# Side-chain swaps in a minibinder against an archaeal thioredoxin-like protein

The target is a thioredoxin-like fold domain-containing protein from Archaea.

Target sequence: MRHKFEIFSGGCELCKKAIETLKDNISEKHEIVEYSLKSPIQEEIQEKIKKYDINVVPSIIVDEEHKYTGILKSEEIKKIIEDS

Starting binder sequence: NSPEERRKKENAVRNMVIFISGLFQEPSLMRELKRKLRRLGTKSSRKLVRILDKLLRKGGFTKEVQELAKREARRYFSLEELQELFEIMSDVLQ

This is the structural model for those sequences.
Amino acid sequence: MRHKFEIFSGGCELCKKAIETLKDNISEKHEIVEYSLKSPIQEEIQEKIKKYDINVVPSIIVDEEHKYTGILKSEEIKKIIEDS
Amino acid sequence: NSPEERRKKENAVRNMVIFISGLFQEPSLMRELKRKLRRLGTKSSRKLVRILDKLLRKGGFTKEVQELAKREARRYFSLEELQELFEIMSDVLQ
């Protein structure tokens, strides 16, 4: 099943590592959307921050439903992909 | 205040807290930000340094610290100050 990963990033090294880890563990069939939260934040991105109640970076939303804060580890990514 | 201005301020408060979360994870960038704010020397920049120092003394960016950051930002800054400070914080994280 194809999954969608939305990553909210402030540009810090932990954020860069979170993006890298995700890319290293999923095939290109899955969608990755990166929201770079530099000033000024676009209104569309601000609405997603509110919708998902984002309070920290990095934060990852899977399939517009599940929120993970910090780095989503390889075993967690594999479980998400395998369980669907 | 209009509903729209209240919404904009709440967005600005949340955006500041989000960026503080990134800075908490990189002490060198936090030190760079504080140095920049001290050099700027405005009333709002000095308030932010004091707030950041208070948050850092808590030891981690827990939900308790996130809520403290929101309360402090909401209490001590106008919308305009939040937007200006956010520009500075965003530049440091780039």
């Amino acid at each position: 099943m194809r999954h969608k990963f939305e990553i909210f990033s402030g540009g810090c090294e932990l954020c860069k590592k979170a993006i890298e880890t995700l890319k290293d563990n999923i095939s290109e069939k899955h969608e990755i959307v990166e929201y770079s939260l530099k000033s000024p934040i676009q209104e569309e991105i601000q609405e997603k921050i509110k919708k998902y109640d984002i309070n920290v970076v990095p934060s990852i939303i899977v399939d517009e439903e599940h929120k993970y804060t910090g780095i989503l580890k390889s075993e967690e990514i594999k479980k998400i992909i395998e369980d669907s | 205040n209009s509903p729209e201005e209240r919404r904009k301020k709440e967005n600005a408060v949340r955006n500041m807290v989000i960026f503080i979360s990134g800075l908490f994870q990189e002490p060198s960038l936090m030190r760079e930000l504080k140095r920049k704010l001290r050099r700027l020397g405005t009333k709002s920049s000095r308030k932010l340094v004091r707030i950041l120092d208070k948050l850092l003394r808590k030891g981690g960016f827990t939900k308790e610290v996130q809520e403290l950051a929101k309360r402090e930002a909401r209490r001590y800054f106008s919308l305009e100050e939040l937007q200006e400070l956010f520009e500075i914080m965003s530049d440091v994280l780039q």

All structures and binding outcomes here are computed predictions, not measurements.

## D53E/L56E

What should we expect of D53E/L56E in the binder? Probably unchanged binding. Both positions lie in helix 3, and neither keeps up a contact with the target before or after the swaps, which may be why even trading leucine for a charged residue passes unnoticed. The starting design remains the template, the best design so far and the one on which the next variant is built.

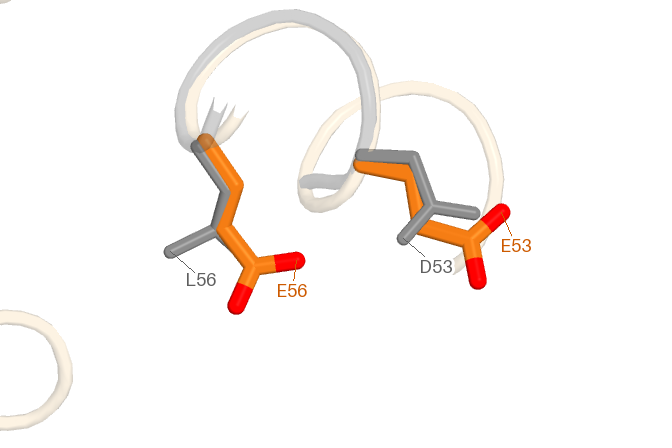
The binder's D53E/L56E swaps, with old side chains gray and new ones orange; target residues, blue in close-ups, are too distant to appear here. Throughout, dashed lines are the polar contacts of just the one model drawn; some don't hold up in repeat predictions, and the text doesn't count them.

## I18H

Does I18H make a better binder, a worse one, or an equivalent? A far worse one, by prediction. In the template, I18 on helix 1 nestles against the target's I49, I54, N55 and V57. With histidine, the binder cannot be placed reliably, so there are no new contacts to read. A polar ring is plausibly a poor match for such greasy neighbours.

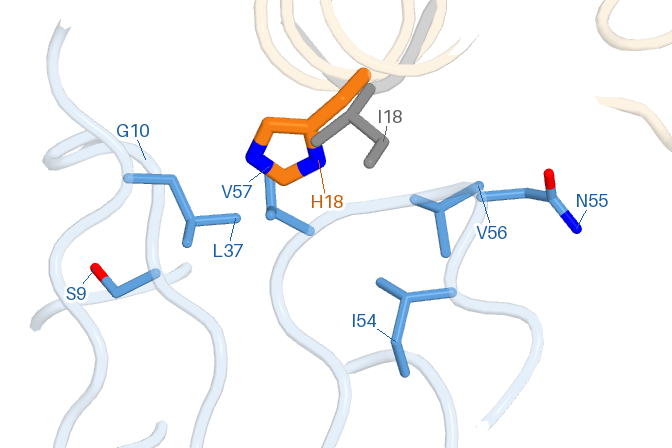
I18H, laid onto the template's pose, among target residues including L37, I54, N55 and V57.

## I18E/Q25H

Could I18E/Q25H cost the binder some of its grip? Yes, the predicted grip loosens greatly. Along with I18, this variant replaces Q25, also on helix 1, which rests on target L14 and hydrogen-bonds to the backbone of target V57. No trustworthy arrangement of the complex emerges. Burying a carboxylate among hydrophobic side chains is generally expensive, but the blame cannot be divided between the swaps.

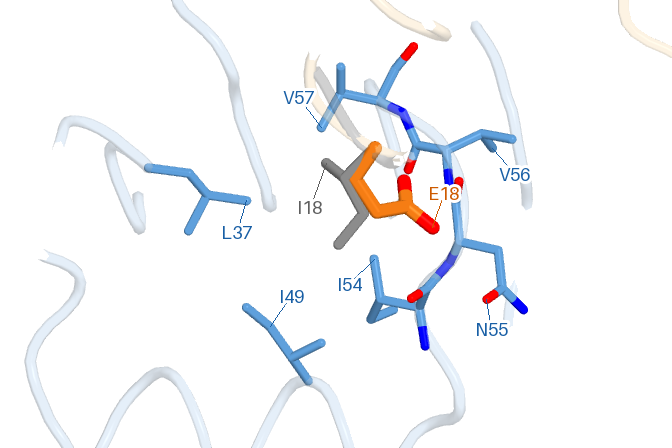
I18E, overlaid on the template's pose, with target L37, I49 and I54 through V57.

## R14Y

How is binding expected to respond to R14Y? It probably falls sharply. The binder's R14, on helix 1, lies against target I49, forms a salt bridge with target D53, and hydrogen-bonds to the target's N55 and I54 backbone. Tyrosine still reaches I49, and both touches and hydrogen-bonds to D53, but gives up the other bonds.

Binder K70 picks up a salt bridge to target D53, yet this does not rescue the variant. Arginine's combination of charge, reach and hydrogen-bond donors appears hard to replace.

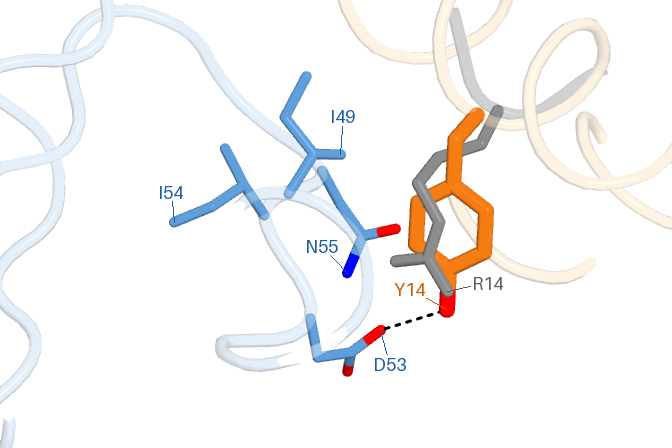
R14Y beside target I49, D53, I54 and N55.

## E26I

Is the binder better, worse or equivalent with E26I? It is predicted to be worse. From the loop after helix 1, E26 leans on the target's C12 and E13 and accepts a hydrogen bond from the E13 backbone. Isoleucine keeps only the C12 contact. A hydrocarbon side chain cannot accept that bond, a loss that seems to outweigh a new contact between binder L93 and target G10.

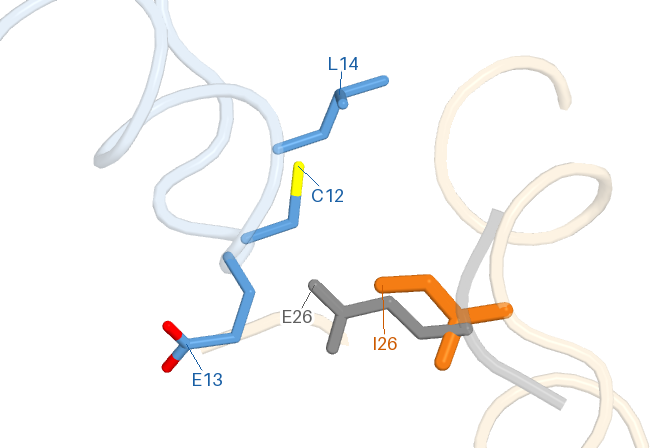
E26I next to target C12, E13 and L14.

## I18Y

Might I18Y loosen the binder's hold? Yes, the computed hold is far weaker. Isoleucine's snug fit against the target's I49, I54, N55 and V57 gives way to a complex too uncertain to interpret. Taken with the histidine and glutamate variants, this suggests a site suited to a compact aliphatic side chain, with little tolerance for rings or polar groups.

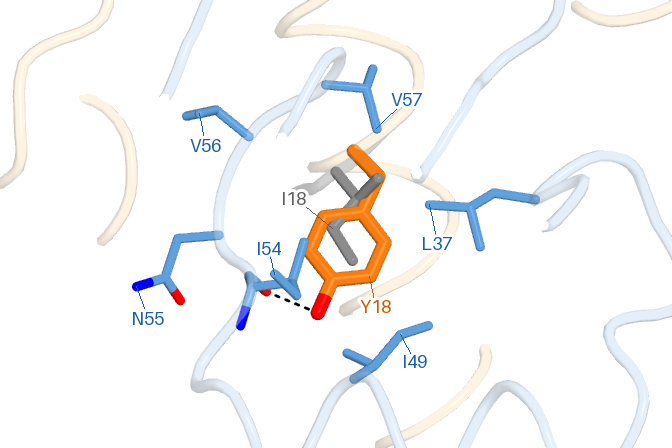
I18Y with target L37, I49 and I54 through V57.

## S21I

What is the likely effect of S21I? Probably much diminished binding. The binder's S21, on helix 1, touches target V56 and hydrogen-bonds to the backbone of target V57. Isoleucine retains the V56 contact but has no hydroxyl for the bond.

The neighbours shift too: binder Q25 loses its own bond to V57, and binder I18 leaves target I49 for target L37 and V56. The larger, branched side chain may be pushing the helix out of its seat.

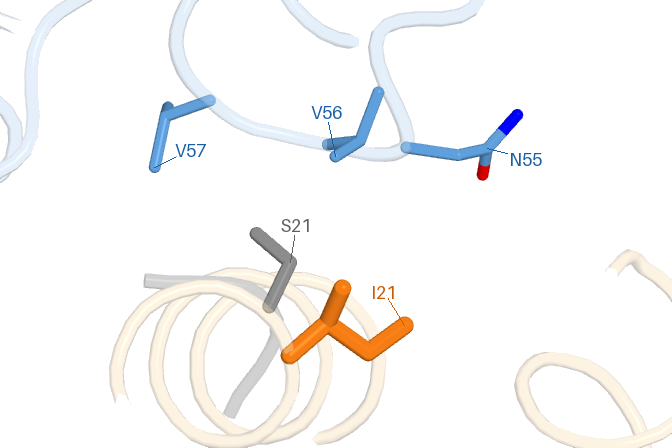
S21I facing target N55, V56 and V57.

## R14F

How does R14F rate: better, worse or equivalent? Far worse, according to the prediction. Phenylalanine can supply neither arginine's salt bridge to target D53 nor its hydrogen bonds to target I54 and N55. The modelled placement is too doubtful to show what the ring does instead, but as with tyrosine, aromatic bulk seems no substitute for that polar network.

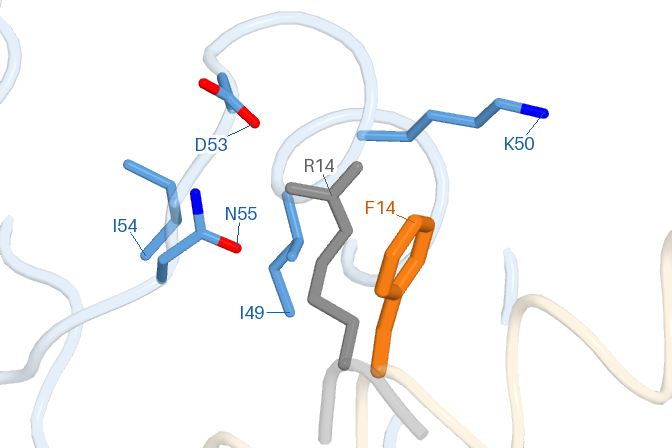
R14F near target I49, K50, D53, I54 and N55.

## N15L/E87D

Could N15L/E87D take away some grip? Yes, the modelled grip loosens. On helix 1, N15 sits against target I41 and hydrogen-bonds to target Q46. Leucine keeps only the I41 contact, and binder N11 also parts from Q46. On helix 5, E87 merely grazes target S39, whereas aspartate hydrogen-bonds to it. Letting go of Q46 may cost more than the new bond repays, though neither swap is tested alone.

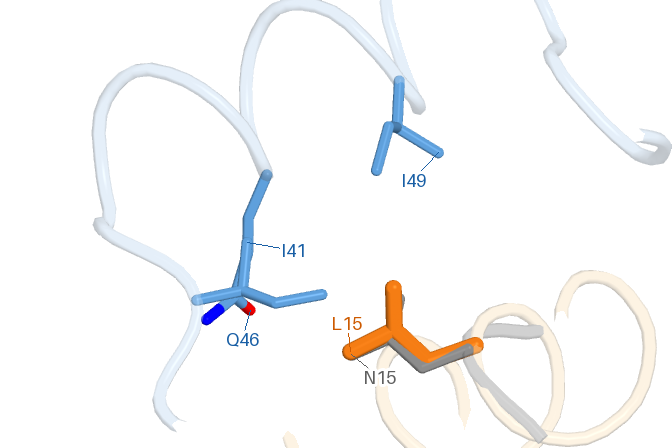
N15L with target I41, Q46 and I49.

## L29K

What binding outcome should we expect from L29K? Probably a large improvement. L29, on helix 2, has no lasting contact with the target, and lysine only brushes target G11. The clearer change is at the binder's C-terminal end, where L93 now settles on target G10 and Q94 hydrogen-bonds to the G10 backbone.

The benefit may therefore be indirect, with lysine helping that end of the binder approach the target's loop. Its own contact explains little. This variant becomes the template.

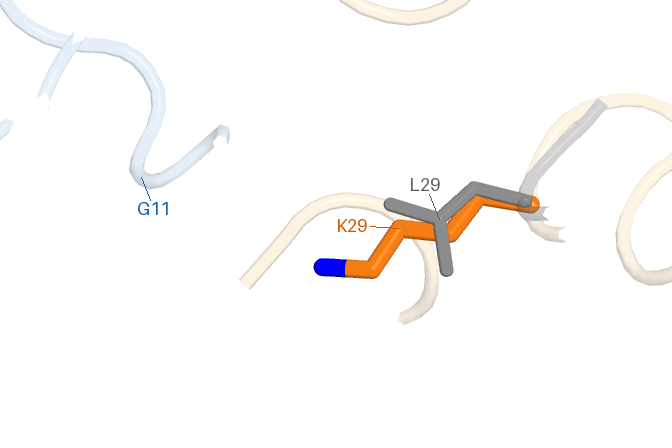
L29K alongside target G11.

## Q83R

Better, worse or equivalent with Q83R? Equivalent, as far as the prediction can tell. Neither glutamine nor arginine at this helix 5 position engages the target consistently, so the added charge apparently finds no partner. The template still carries L29K alone.

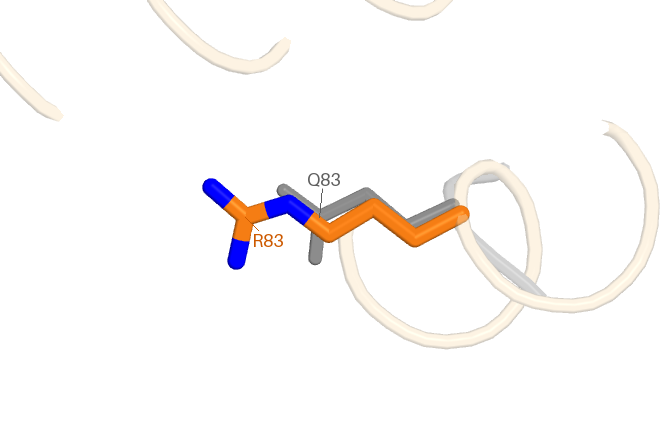
Q83R, with no target residue near enough to be drawn.

## Q25D/L93E

Does Q25D/L93E cost any grip? Yes, the predicted grip slackens. The shorter aspartate at binder position 25 hardly reaches target L14 and makes no bond to target V57. On helix 5, L93 covers the target's G10 and C12; glutamate keeps C12, leaves G10 and adds a backbone hydrogen bond with target K38.

The bonds from binder Q94 to target G10 and from binder R14 to target N55 also disappear. Either swap could be responsible, and neither is kept.

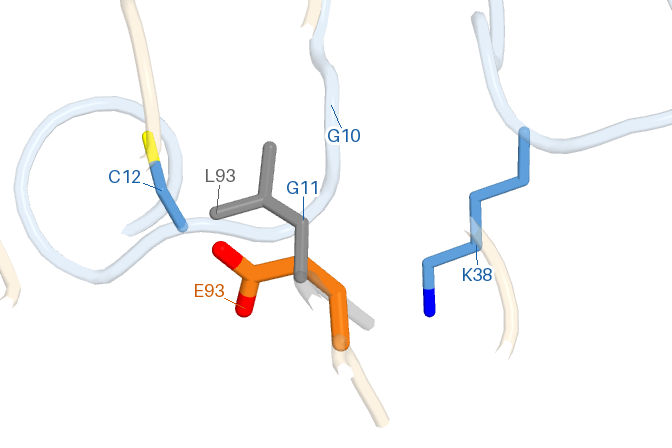
L93E with target G10, G11, C12 and K38.

## R7P/L93V

What is R7P/L93V expected to do to binding? Probably diminish it greatly. R7, early in helix 1, forms a salt bridge with target E43, while proline makes no persistent contact and tends to disturb helices. Valine at binder position 93 meets target G11 in place of G10 and C12, and binder E26 ends up near the like-charged target E13. Any of these changes could hurt, and the pair of swaps does not separate them.

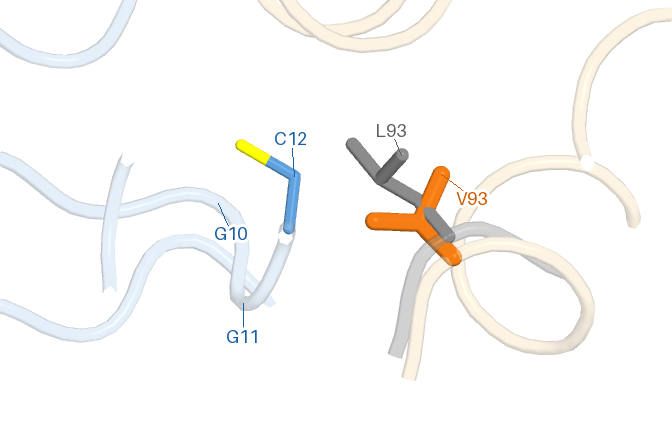
L93V beside target G10, G11 and C12.

## S21I with L29K in place

On the template carrying L29K, is S21I better, worse or equivalent? Far worse again in the prediction. Isoleucine still touches target V56, but the bonds from binder positions 21 and 25 to the target's V57 backbone vanish. Binder I18 again slips off target I49, and binder L93 leaves target G10. Seeing this on both templates strengthens the case for a small hydrogen-bonding residue here.

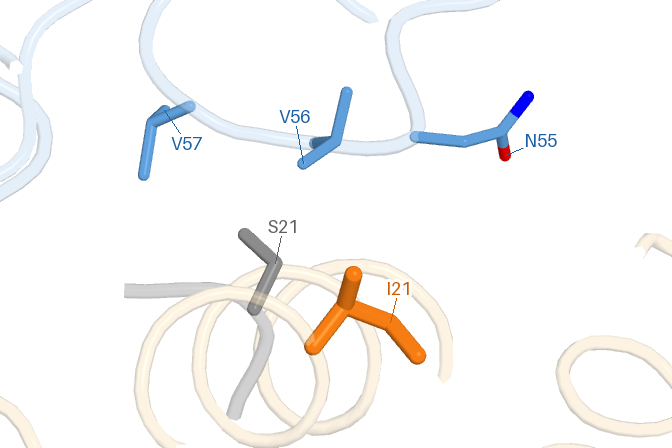
S21I with target N55, V56 and V57.

## E26R

Could E26R weaken the binder's hold? Yes, the modelled hold weakens severely. Arginine might look attractive beside the target's acidic E13, but no salt bridge forms. It lies against target C12 and E13 as glutamate does, without the hydrogen bond to the E13 backbone. Isoleucine loses that same bond, so this position probably needs an acceptor, whatever the neighbouring charge suggests.

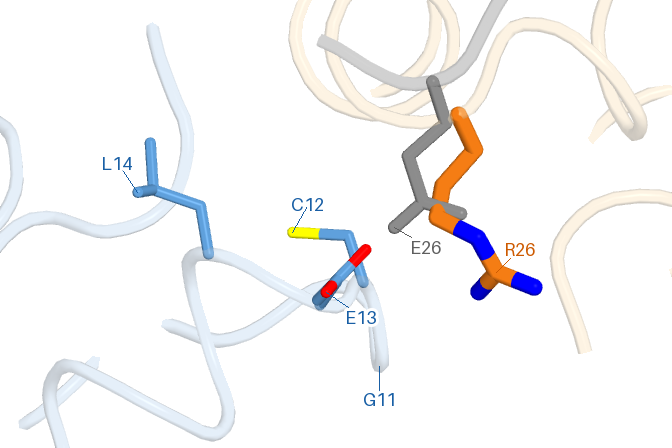
E26R near target G11, C12, E13 and L14.

## R14E/Q25L

What should R14E/Q25L do to binding? Probably reduce it by a wide margin. Glutamate at binder position 14 abandons the target's I49, D53, I54 and N55 and pairs with target K50, to which binder N11 now also hydrogen-bonds. Leucine at position 25 stays on target L14 but cannot bond to target V57. The new links apparently fail to replace the old ones, although each swap's share is unknown.

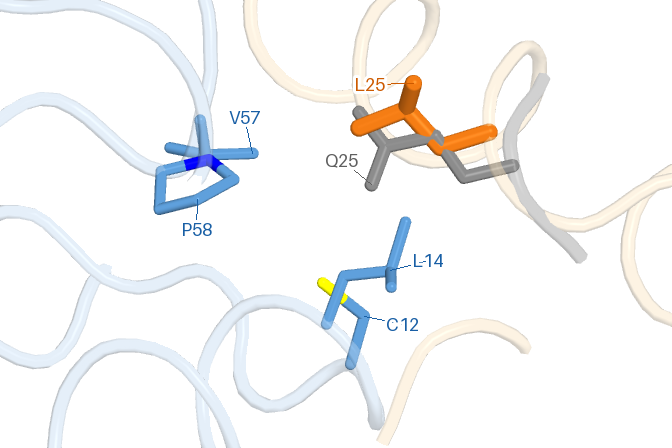
Q25L with target C12, L14, V57 and P58.

## N15Q

Does N15Q give a better, worse or equivalent binder? The computed answer is far worse. Like asparagine, glutamine touches target I41 and hydrogen-bonds to target Q46, so its own contacts do not explain the drop. Farther off, binder F86 loses target S39 and I41, and binder L93 loses target G10. The extra methylene may alter how helix 5 meets the target, a reminder that a conservative swap can have distant effects.

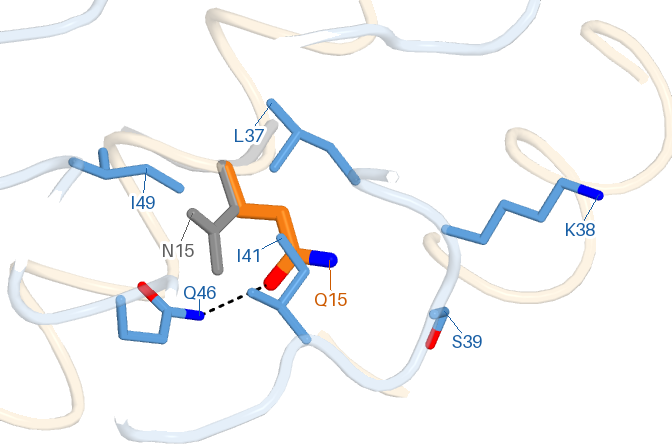
N15Q among target L37, K38, S39, I41, Q46 and I49.

## A12E/M89L

Might A12E/M89L cost the binder some grip? No, the predicted grip tightens. Position 12 on helix 1 and position 89 on helix 5 have no sustained contact with the target in either form, so contacts offer no explanation. An effect on the binder's own fold or charge is conceivable, but neither swap can be credited alone. Both join L29K in the template.

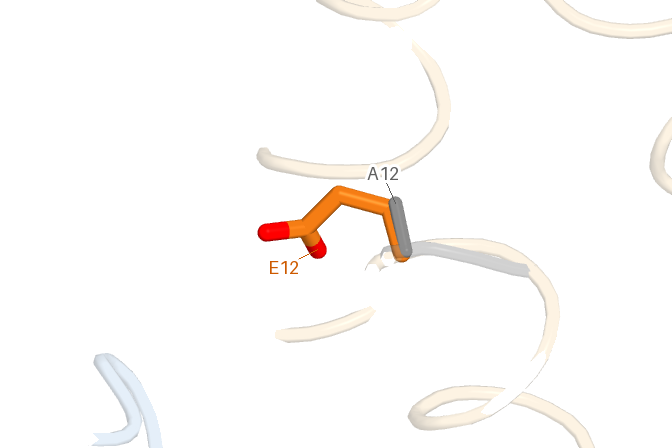
A12E, with no target residue within drawing distance.

## F86N

What is the expected outcome of F86N? Probably improved binding. On helix 5, F86 presses against the target's S39 and I41, whereas asparagine only skims S39. Binder F19, on helix 1, now takes up both of those contacts, and binder E87 also settles against S39. Removing one ring may give another room to fit. The swap is carried forward.

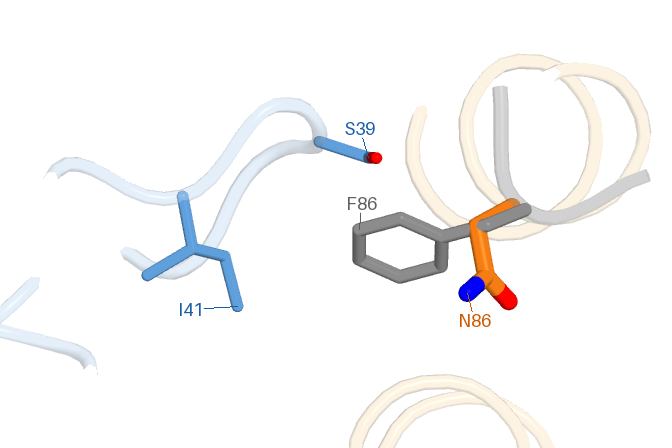
F86N beside target S39 and I41.

## A12E/L29K/F86N/M89L

The best design overall carries A12E/L29K/F86N/M89L. It is predicted to bind far better than the start, and its interface is modelled with confidence.

Final binder sequence: NSPEERRKKENEVRNMVIFISGLFQEPSKMRELKRKLRRLGTKSSRKLVRILDKLLRKGGFTKEVQELAKREARRYFSLEELQELNEILSDVLQ

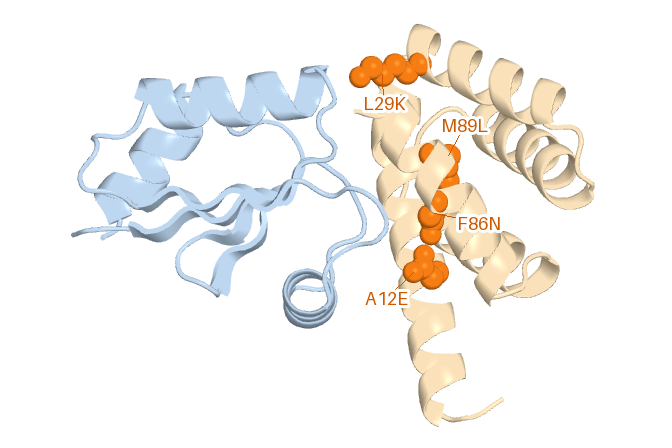
The whole final complex, with the target pale blue, the binder pale orange and the side chains that differ from the start as orange spheres.

## What does this target want from a binder?

The predictions favor an interface carried by the binder's helix 1 and the loop after it. Position 14 does best as arginine, addressing target D53, I54 and N55 together, and position 18 as isoleucine, against target I49, I54 and V57. Asparagine is favored at 15 for target Q46, a small serine at 21 for the target's V57 backbone, and a glutamate acceptor at 26 for the target's E13 backbone.

Around this core, the final model has binder R7 pairing with target E43 and E47, binder F19 spanning target L37, S39 and I41, and binder Q25 resting on target L14. Binder D91 pairs with target K38, while binder L93 and Q94 hold the loop around target G10. Support for these is less direct, since R7, Q25 and L93 are changed only in paired swaps and the others not at all.

The predictions disfavor aromatic rings at binder positions 14 and 18, polar groups at 18, a longer side chain at 15, branched bulk at 21 and loss of the acceptor at 26. They favor leaving that core intact and adjusting its surroundings, with lysine at 29, asparagine at 86, and E12 together with L89.